Mutating an antibody Fv against a FAS1-like dehydratase domain-containing protein

The target, a bacterial FAS1-like dehydratase domain-containing protein (residues unprefixed): MGERRVDVSELKEKWTGWTFDEVRFEIEAEALSEFSLACGETVPRYTDPNDSDFQAAPSYAARFHGRRQMPEGFPVDLATSFDGGKSVEWKAPIRPGDSVVARSHIHDIFEKTGRSGGMMFIVHRMEFSNQDDQLVAIVDWKMIQKLK

The starting Fv (heavy chain H:, light chain L:, each numbered sequentially): VH: DVQLQESGPSLVKPSQTLSLTCSVTGDSISDGYWSWIRKFPGNRLEYMGYVAYDGNTYYNPSLKSRISITRDTSKNQYYLDLNSVTTEDTATYYCANLNRYYWGQGTLVTVSA VL: DIVLTQSPATLSVTPGNSVSLSCRASQSVSKNLHWYQQKSHESPRLLIKYASTLASGIPSRFSGSGSGTDFTLSINSVETEDFGMYFCQQQQLKKPTFGGGTKLEIK

Backbone model:
């Protein structure tokens, strides 16, 4: 009888911590410049490919579309799930010619009680590292699932 | 460029605590998951546990009453303490980060009277 | 616990020939299965990640296949530097576990 309830603490223990996906991105100068201009950036090191310190604007990692998948077998009900937003933490510069890999893991799973019942928050973390294995950015994506 | 290096005693007596240090250079232990793994004679590998970016830990249930993994982010080091050792704890001990595929060189610890 | 069973325990091969190493999981690990090489007195070296993706700097004679419970590491035209121990490792949702290893040795 009690098996029908989702045990958020058990899911957290079982599913958090381990990388389940990697997606590689090749960094092109034009893409960096286009992103910065679209965001209204005016600083030459973010907008001008000829600047001697040309690099990605700090939030560029948020453009990377990892597969945005969960591990196979993770109990996700897409009918009651919705996007809780992204956050970006900048660690080091991303420059043209870099080969950046995004490694995904479930960072946290927790519950909050709402007016229509419990909500499960799933924090999907992408850690971006360059070709020298240097961490350059962390992107968190939240998925919110209504609990039954 | 990232290096993990184990250090500590190579000989520990039964019933004592085995204590090891992992020194990390080239990356910060303030992010990610930092593990201890051991290889027994006969090449069997056993996952022991981790300390995470927020100080939370996970321990192998078979070791849970004896193991402690801690860290000092100011020194960029994390530590293994294994209590009440027996000769069955003789192994090569590795520090590792399994999400980044980093491994130390390993240090052999012999438990003997 | 997810048990990884590797076979054979020892594989003898003449350099230039090709080999395949098996890893079987006691339950599905999807593609979250990695292959390592470890030579005497060295740290493990990642060869294949996520069942089939070649790790950076690894020769293309190495390849991996499989999903779920059955996985294979293949080495085409074995070279003398390839002799050593090979392990599979999973980190799907539980305690990471390792296979017992396959020793690749010269015939």
């Amino acid at each position: 009888m009690g098996e029908r309830r989702v045990d958020v603490s058990e899911l957290k223990e079982k599913w958090t911590g381990w990388t389940f996906d990697e997606v590689r991105f090749e960094i092109e100068a034009e893409a960096l410049s286009e992103f910065s201009l679209a965001c209204g950036e005016t600083v030459p090191r973010y907008t001008d490919p000829n600047d001697s310190d040309f690099q990605a604007a700090p939030s560029y990692a948020a453009r990377f579309h990892g597969r945005r998948q969960m591990p196979e077998g993770f109990p996700v009900d897409l009918a009651t799930s919705f996007d809780g937003g992204k956050s970006v933490e900048w660690k080091a510069p991303i420059r043209p010619g870099d080969s950046v890999v995004a490694r995904s893991h479930i960072h946290d799973i927790f519950e909050k009680t709402g007016r229509s019942g419990g909500m499960m928050f799933i924090v999907h973390r992408m850690e971006f590292s360059n070709q020298d294995d240097q961490l350059v950015a962390i992107v968190d994506w939240k998925m919110i699932q209504k609990l039954k | 460029d990232v290096q993990l290096q184990e250090s500590g005693p190579s000989l520990v007596k039964p019933s004592q605590t085995l204590s090891l240090t992992c020194s990390v250079t080239g990356d910060s232990i303030s992010d990610g998951y930092w593990s201890w793994i051991r290889k027994f004679p006969g090449n069997r590998l056993e996952y022991m546990g981790y300390v995470a970016y927020d100080g939370n830990t996970y321990y192998n249930p078979s070791l849970k009453s004896r193991i402690s993994i801690t860290r000092d982010t100011s020194k960029n080091q994390y530590y293994l303490d294994l209590n009440s050792v027996t000769t069955e704890d003789t192994a090569t001990y590795y520090c590792a980060n399994l999400n980044r595929y980093y491994w130390g060189q390993g240090t052999l610890v012999t438990v003997s009277a | 616990d997810i048990v990884l069973t590797q076979s054979p325990a020892t594989l003898s091969v003449t350099p230039g020939n090709s080999v395949s190493l098996s890893c079987r999981a006691s339950q599905s690990v999807s593609k979250n299965l990695h292959w390592y090489q470890q030579k005497s007195h060295e740290s493990p070296r990642l060869l294949i990640k996520y069942a089939s993706t070649l790790a950076s700097g690894i020769p293309s004679r190495f390849s991996g296949s499989g999903s779920g419970t059955d996985f294979t590491l293949s080495i085409n035209s074995v070279e003398t530097e390839d002799f050593g121990m090979y392990f599979c490792q999973q980190q799907q949702l539980k305690k990471p576990t390792f296979g017992g290893g396959t020793k690749l040795e010269i015939k």

Every structure and every effect on binding here is a computer prediction, not a measurement.

1. Q: Would G to A at position H:32, N to R at L:32, Q to R at L:92 and L to M at L:93 tighten or loosen the predicted grip? A: Loosen it greatly. Originally, L:Q92 hydrogen-bonds to the E72 backbone, L:L93 rests on W15, and the other two only graze the target. The mutant has no reliable binding pose. Two long, charged arginines may be hard to accommodate, but no single mutation can be blamed.

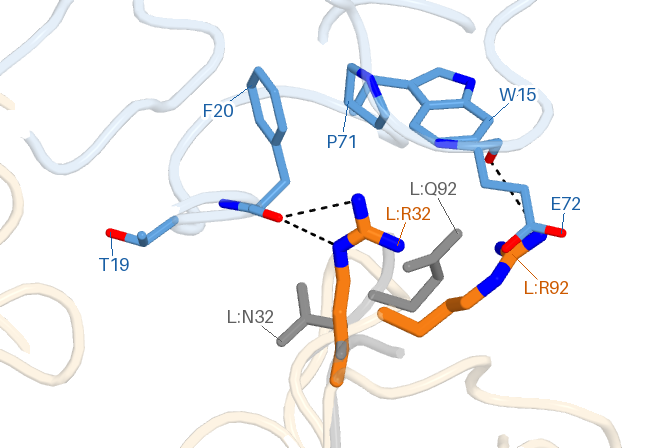
N to R at L:32 and Q to R at L:92 near T19, F20 and E72, with old side chains gray, new ones orange and target residues blue. In every panel, a dashed line is a polar contact in that particular model; some don't hold up in repeat predictions, and the text doesn't count them.

2. Q: Is K to T at position L:31 an upgrade over the incumbent, still the starting design? A: Yes, a predicted upgrade, and it is carried forward. This CDR-L1 lysine has no lasting target contact, whereas threonine brushes R68, and L:L93 gains packing against K14. Removing a positive charge near an arginine plausibly helps.

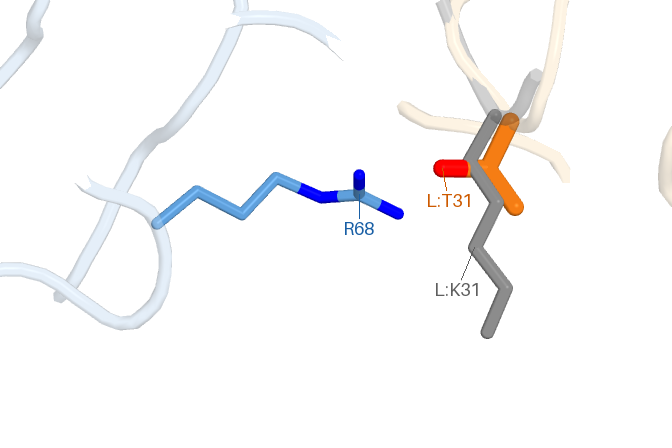
K to T at L:31 beside target R68.

3. Q: N to S at position L:32 makes a better predicted binder than the incumbent. Agree or disagree? A: Disagree; it is predicted to bind far worse. In the incumbent, this CDR-L1 asparagine hydrogen-bonds to the T19 backbone. With serine, no convincing complex emerges. The shorter side chain may fail to reach a bond that matters in this particular design.

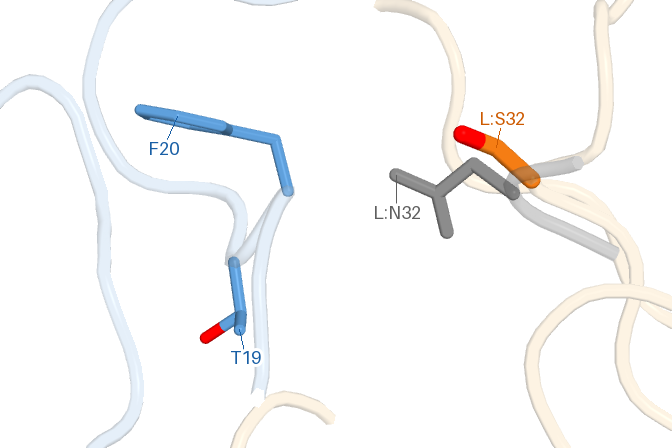
N to S at L:32 beside target T19 and F20.

4. Q: In the model, do D to F at position H:31 and Y to H at H:53 tighten or loosen the complex? A: They tighten it, and this mutant becomes the incumbent. In CDR-H1, H:F31 gives up a salt bridge with K91 and lies against K91, L135 and I138, whose hydrocarbon portions suit a ring. In CDR-H2, H:H53 keeps the packing against H107 but loses the hydrogen bond. Elsewhere, H:Y33 gains a hydrogen bond to H105, L:Y50 loses one to T19, and L:K49 no longer sits near the like-charged R103. Either mutation could be responsible.

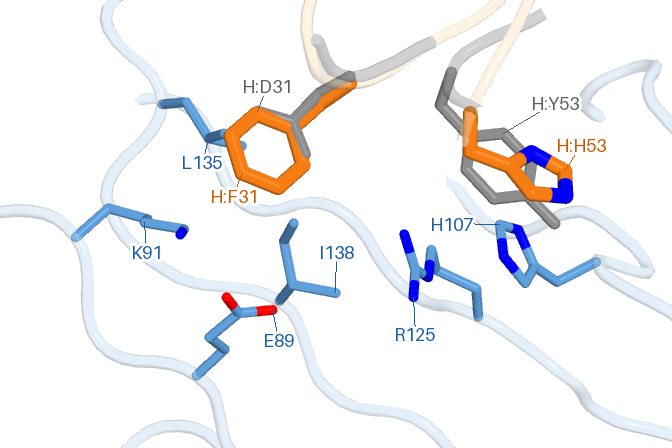
D to F at H:31 and Y to H at H:53, with target K91, H107, L135 and I138.

5. Q: Any binding penalty from H to Y at position H:53 with N to S at L:32? A: Yes, a large predicted penalty. Beforehand, H:H53 leans on H107, while L:N32 has no persistent contact. Afterwards, the Fv cannot be placed with confidence. Serine at L:32 again accompanies a collapse, but here there is no steady T19 bond to lose, so the contacts leave the cause unclear.

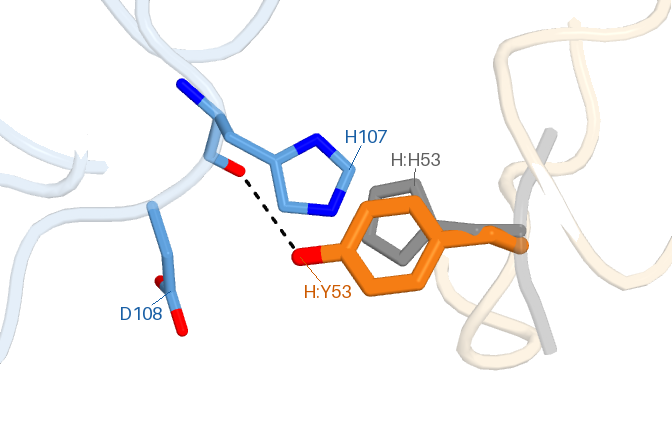
H to Y at H:53 beside target H107 and D108.

6. Q: Would D to N at position H:27, F to D at H:31, N to S at L:32 and K to P at L:95 tighten or loosen the modelled grip? A: Tighten it, and all four are kept. H:D31 recovers the K91 salt bridge while still touching L135 and I138. The faint contact at H:27 moves from L135 to D133, and neither L:32 nor L:95 steadily touches the target before or after. L:Y50 gains a hydrogen bond to E22, and L:K94 now packs against W18, giving up a backbone hydrogen bond there and packing with E13. Proline may stiffen CDR-L3 usefully, though its effect is not isolated. Serine at L:32 is tolerated here, so its cost apparently depends on the surrounding sequence.

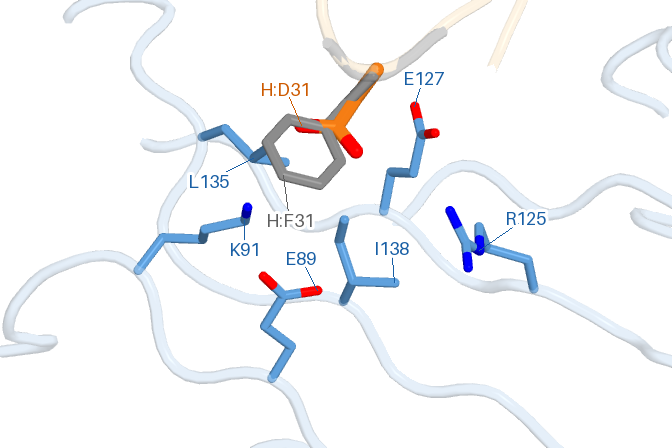
F to D at H:31 with target K91, L135 and I138.

7. Q: Is the combination of D to E at position H:31, L to Y at H:98, Q to T at L:91 and L to N at L:93 an upgrade? A: No, a steep predicted downgrade, with no trustworthy pose. In the incumbent, H:D31 pairs with K91, H:L98 and L:Q91 press against W18, and L:L93 covers K14 and W15. Reshaping two neighbours of W18 while making a leucine polar may spoil the fit around both tryptophans.

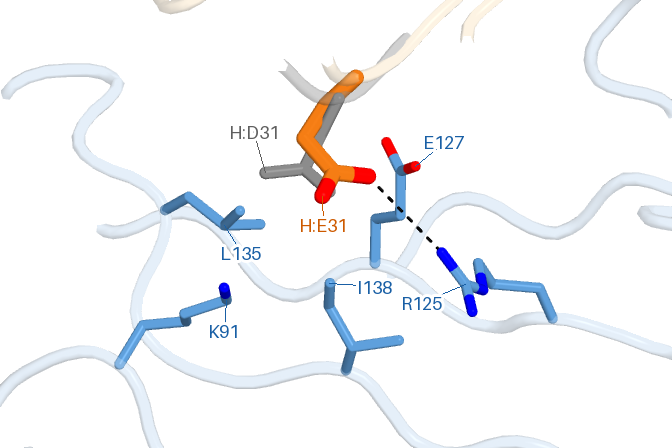
D to E at H:31 with target K91, R125, L135 and I138.

8. Q: K to Y at position L:49 improves on the incumbent's predicted binding. Agree or disagree? A: Disagree; it is expected to bind worse. This framework lysine forms a salt bridge with E22, which tyrosine hardly reaches. H:Y101 and L:Y50 also lose their hydrogen bonds to E22. The positive charge probably both complements the glutamate and holds it in place for its other partners.

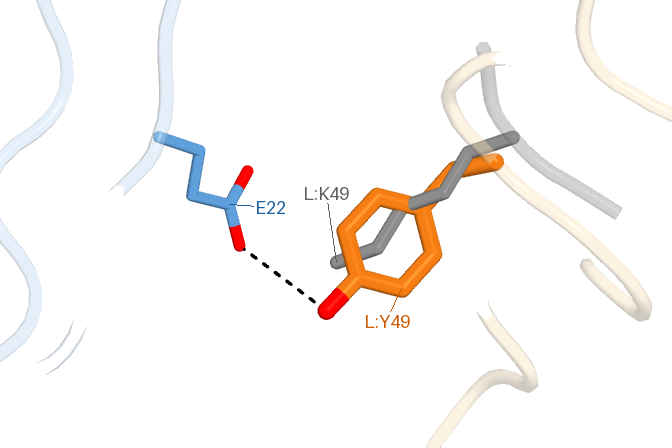
K to Y at L:49 beside target E22.

9. Q: Do Y to F at position H:33, H to Y at H:53, Q to S at L:91 and L to E at L:93 tighten or loosen the computed complex? A: They loosen it severely, leaving no dependable pose. The original residues contact G17 and H105, H107, W18, and K14 and W15, respectively. Phenylalanine lacks the hydroxyl for bonding to H105, serine offers W18 less surface, and glutamate puts charge where leucine meets W15. Any of these could contribute.

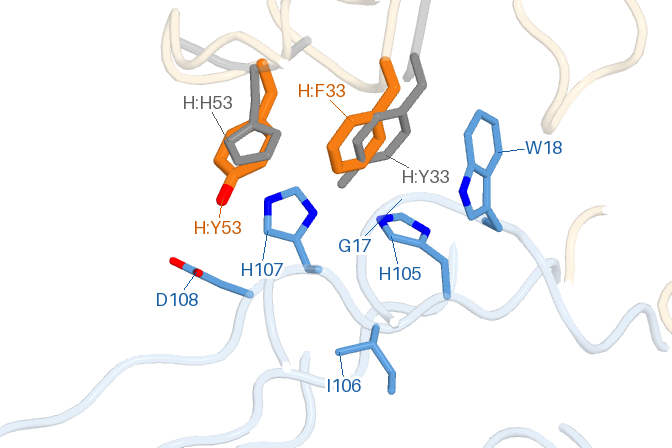
Y to F at H:33 and H to Y at H:53, with target G17, H105 and H107.

10. Q: Any binding penalty from S to L at position L:30 with P to L at L:96? A: Yes, the model predicts a heavy one. L:L30 still touches E72 but cannot hydrogen-bond to it as serine does. L:L96 stays against W18, yet H:L98 loses its contact there. The L:Y50 bond to E22 and the L:K94 backbone bond to K14 also go, although L:Q91 gains one to the T19 backbone. A lost polar partner and crowding around W18 are both plausible causes.

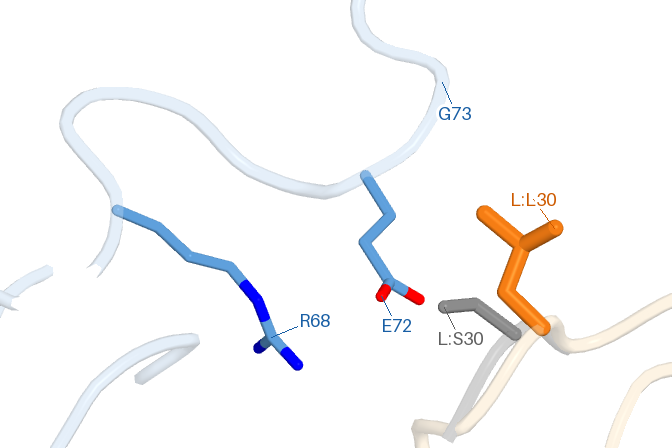
S to L at L:30 with target R68, E72 and G73.

11. Q: Would D to S at position H:31 tighten or loosen the predicted grip? A: Neither, likely, so the incumbent stays. Serine forfeits the K91 salt bridge and the packing against L135 and I138, merely skimming E127 and L135. Meanwhile, L:K94 gains contact with E13, K14 and T16. That may compensate, or the bridge may be worth little, as is common when water competes for the charges.

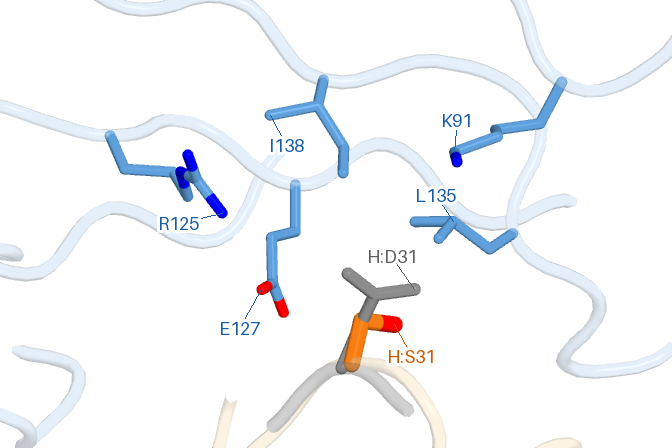
D to S at H:31 with target K91, E127, L135 and I138.

12. Q: Is N to V at position H:99 an upgrade over the incumbent? A: No, it is a major predicted downgrade. This CDR-H3 asparagine hydrogen-bonds to the backbones of G17 and T19 and to the T19 side chain, while nestling against W18 and T19. The mutant finds no credible pose. Valine's branched, nonpolar side chain can make none of those bonds, which suggests that the amide is an anchor.

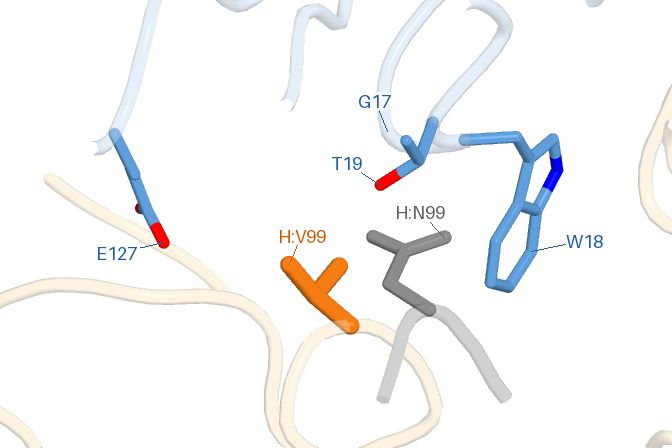
N to V at H:99 with target G17, W18 and T19.

13. Q: Y to H at position H:50 plus Y to I at L:50 gives a better predicted binder. Agree or disagree? A: Disagree; computed binding is much worse. H:H50 still meets W18. In CDR-L2, L:I50 keeps touching E22 but loses the F20 packing and the hydrogen bonds to E22 and the T19 backbone. H:L98 leaves W18, H:Y101 loses its E22 bond, and H:Y33 switches its bond from H105 to the H107 backbone. The missing light-chain ring is a reasonable suspect, but the histidine may share the blame.

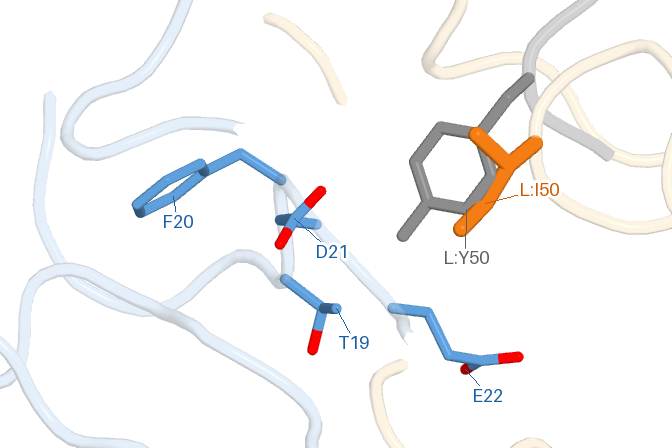
Y to I at L:50 with target T19, F20 and E22.

14. Q: In the model, do Y to N at position H:33, K to F at L:49, Q to M at L:91 and L to I at L:93 tighten or loosen the complex? A: They loosen it sharply, and the Fv shifts on the target. H:N33 bonds to the G17 backbone but abandons H105. L:F49 touches E22 without a salt bridge, and L:Y50 loses its bond there. L:M91 retains W18, while L:I93 loses W15 and only grazes K14. The damage is probably spread over several sites.

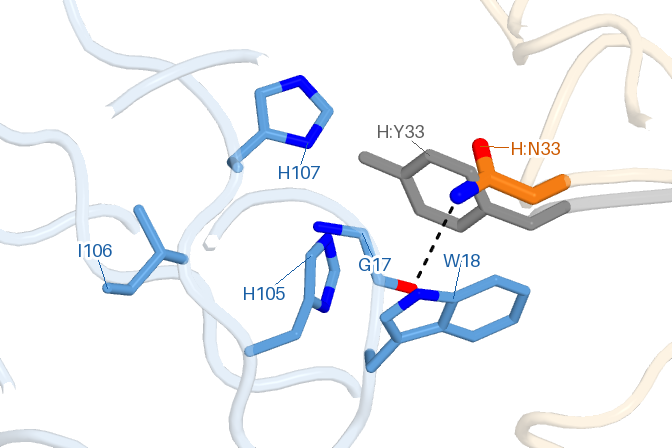
Y to N at H:33 with target G17, W18 and H105.

15. Q: Any binding penalty from Y to F at position L:50 with P to V at L:96? A: None is predicted, and no bonus either, so the incumbent stands. L:F50 loses the hydrogen bonds to T19 and E22 but lies along T19, F20 and E22. L:V96 meets W18 as proline does. Unless the two mutations offset each other, the ring at L:50 seems to matter more than its hydroxyl, and a compact nonpolar residue suffices at L:96.

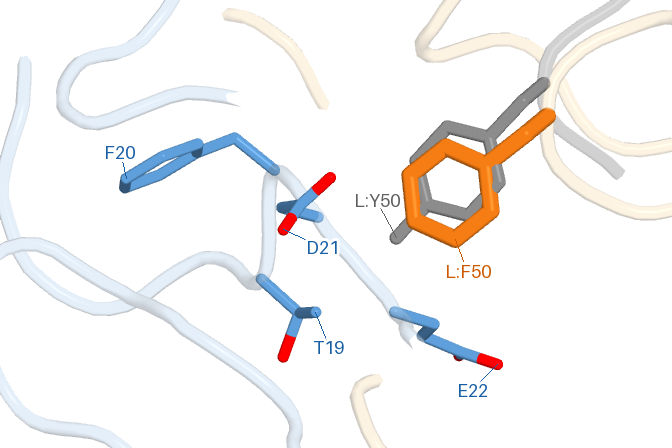
Y to F at L:50 with target T19, F20 and E22.

16. Q: Would Y to W at position H:33 and S to Y at L:30 tighten or loosen the expected grip? A: Loosen it. H:W33 keeps G17 and H105 and adds T16, but loses the H105 hydrogen bond. L:Y30 covers E72 and G73 without serine's hydrogen bond. L:T31 picks up a bond to E72, while L:K94 loses its backbone bond to K14. Extra bulk seems a poor exchange for the original polar fit, though the two effects cannot be separated.

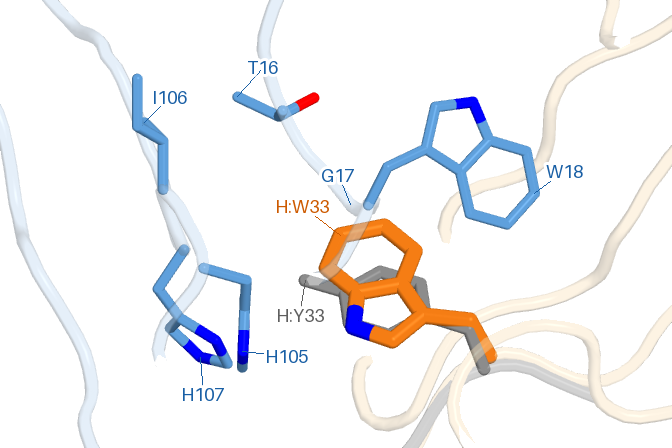
Y to W at H:33 with target T16, G17 and H105.

The best design overall is mutant 6, predicted to bind far better than the start, with a confidently modelled interface. It carries D to N at position H:27, Y to H at H:53, K to T at L:31, N to S at L:32 and K to P at L:95.

Its sequence: VH: DVQLQESGPSLVKPSQTLSLTCSVTGNSISDGYWSWIRKFPGNRLEYMGYVAHDGNTYYNPSLKSRISITRDTSKNQYYLDLNSVTTEDTATYYCANLNRYYWGQGTLVTVSA VL: DIVLTQSPATLSVTPGNSVSLSCRASQSVSTSLHWYQQKSHESPRLLIKYASTLASGIPSRFSGSGSGTDFTLSINSVETEDFGMYFCQQQQLKPPTFGGGTKLEIK

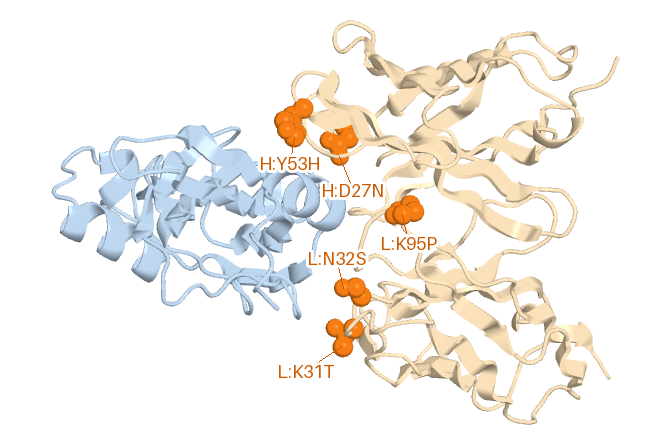
The whole final complex, with the target pale blue, the binder pale orange and side chains that differ from the start as orange spheres.

So what does this target want from a binder? The clearest evidence comes from single mutations. The predictions favor an amide at H:99 to bond with G17 and T19, a positive charge at L:49 facing E22, and threonine over lysine at L:31 near R68. Salt bridges are not all equal: the one from H:31 to K91 appears dispensable.

More tentatively, since these positions change only in combination, the predictions favor keeping H:Y50, H:L98, L:Q91 and a compact residue at L:96 around W18. They also favor leucine at L:93 against K14 and W15, an aromatic ring at L:50 along F20 and E22, tyrosine at H:33 for H105, histidine at H:53 against H107, and serine at L:30 for E72. They argue against crowding W18, trading those polar contacts for bulk, and assuming that a mutation such as N to S at L:32 behaves alike in every design.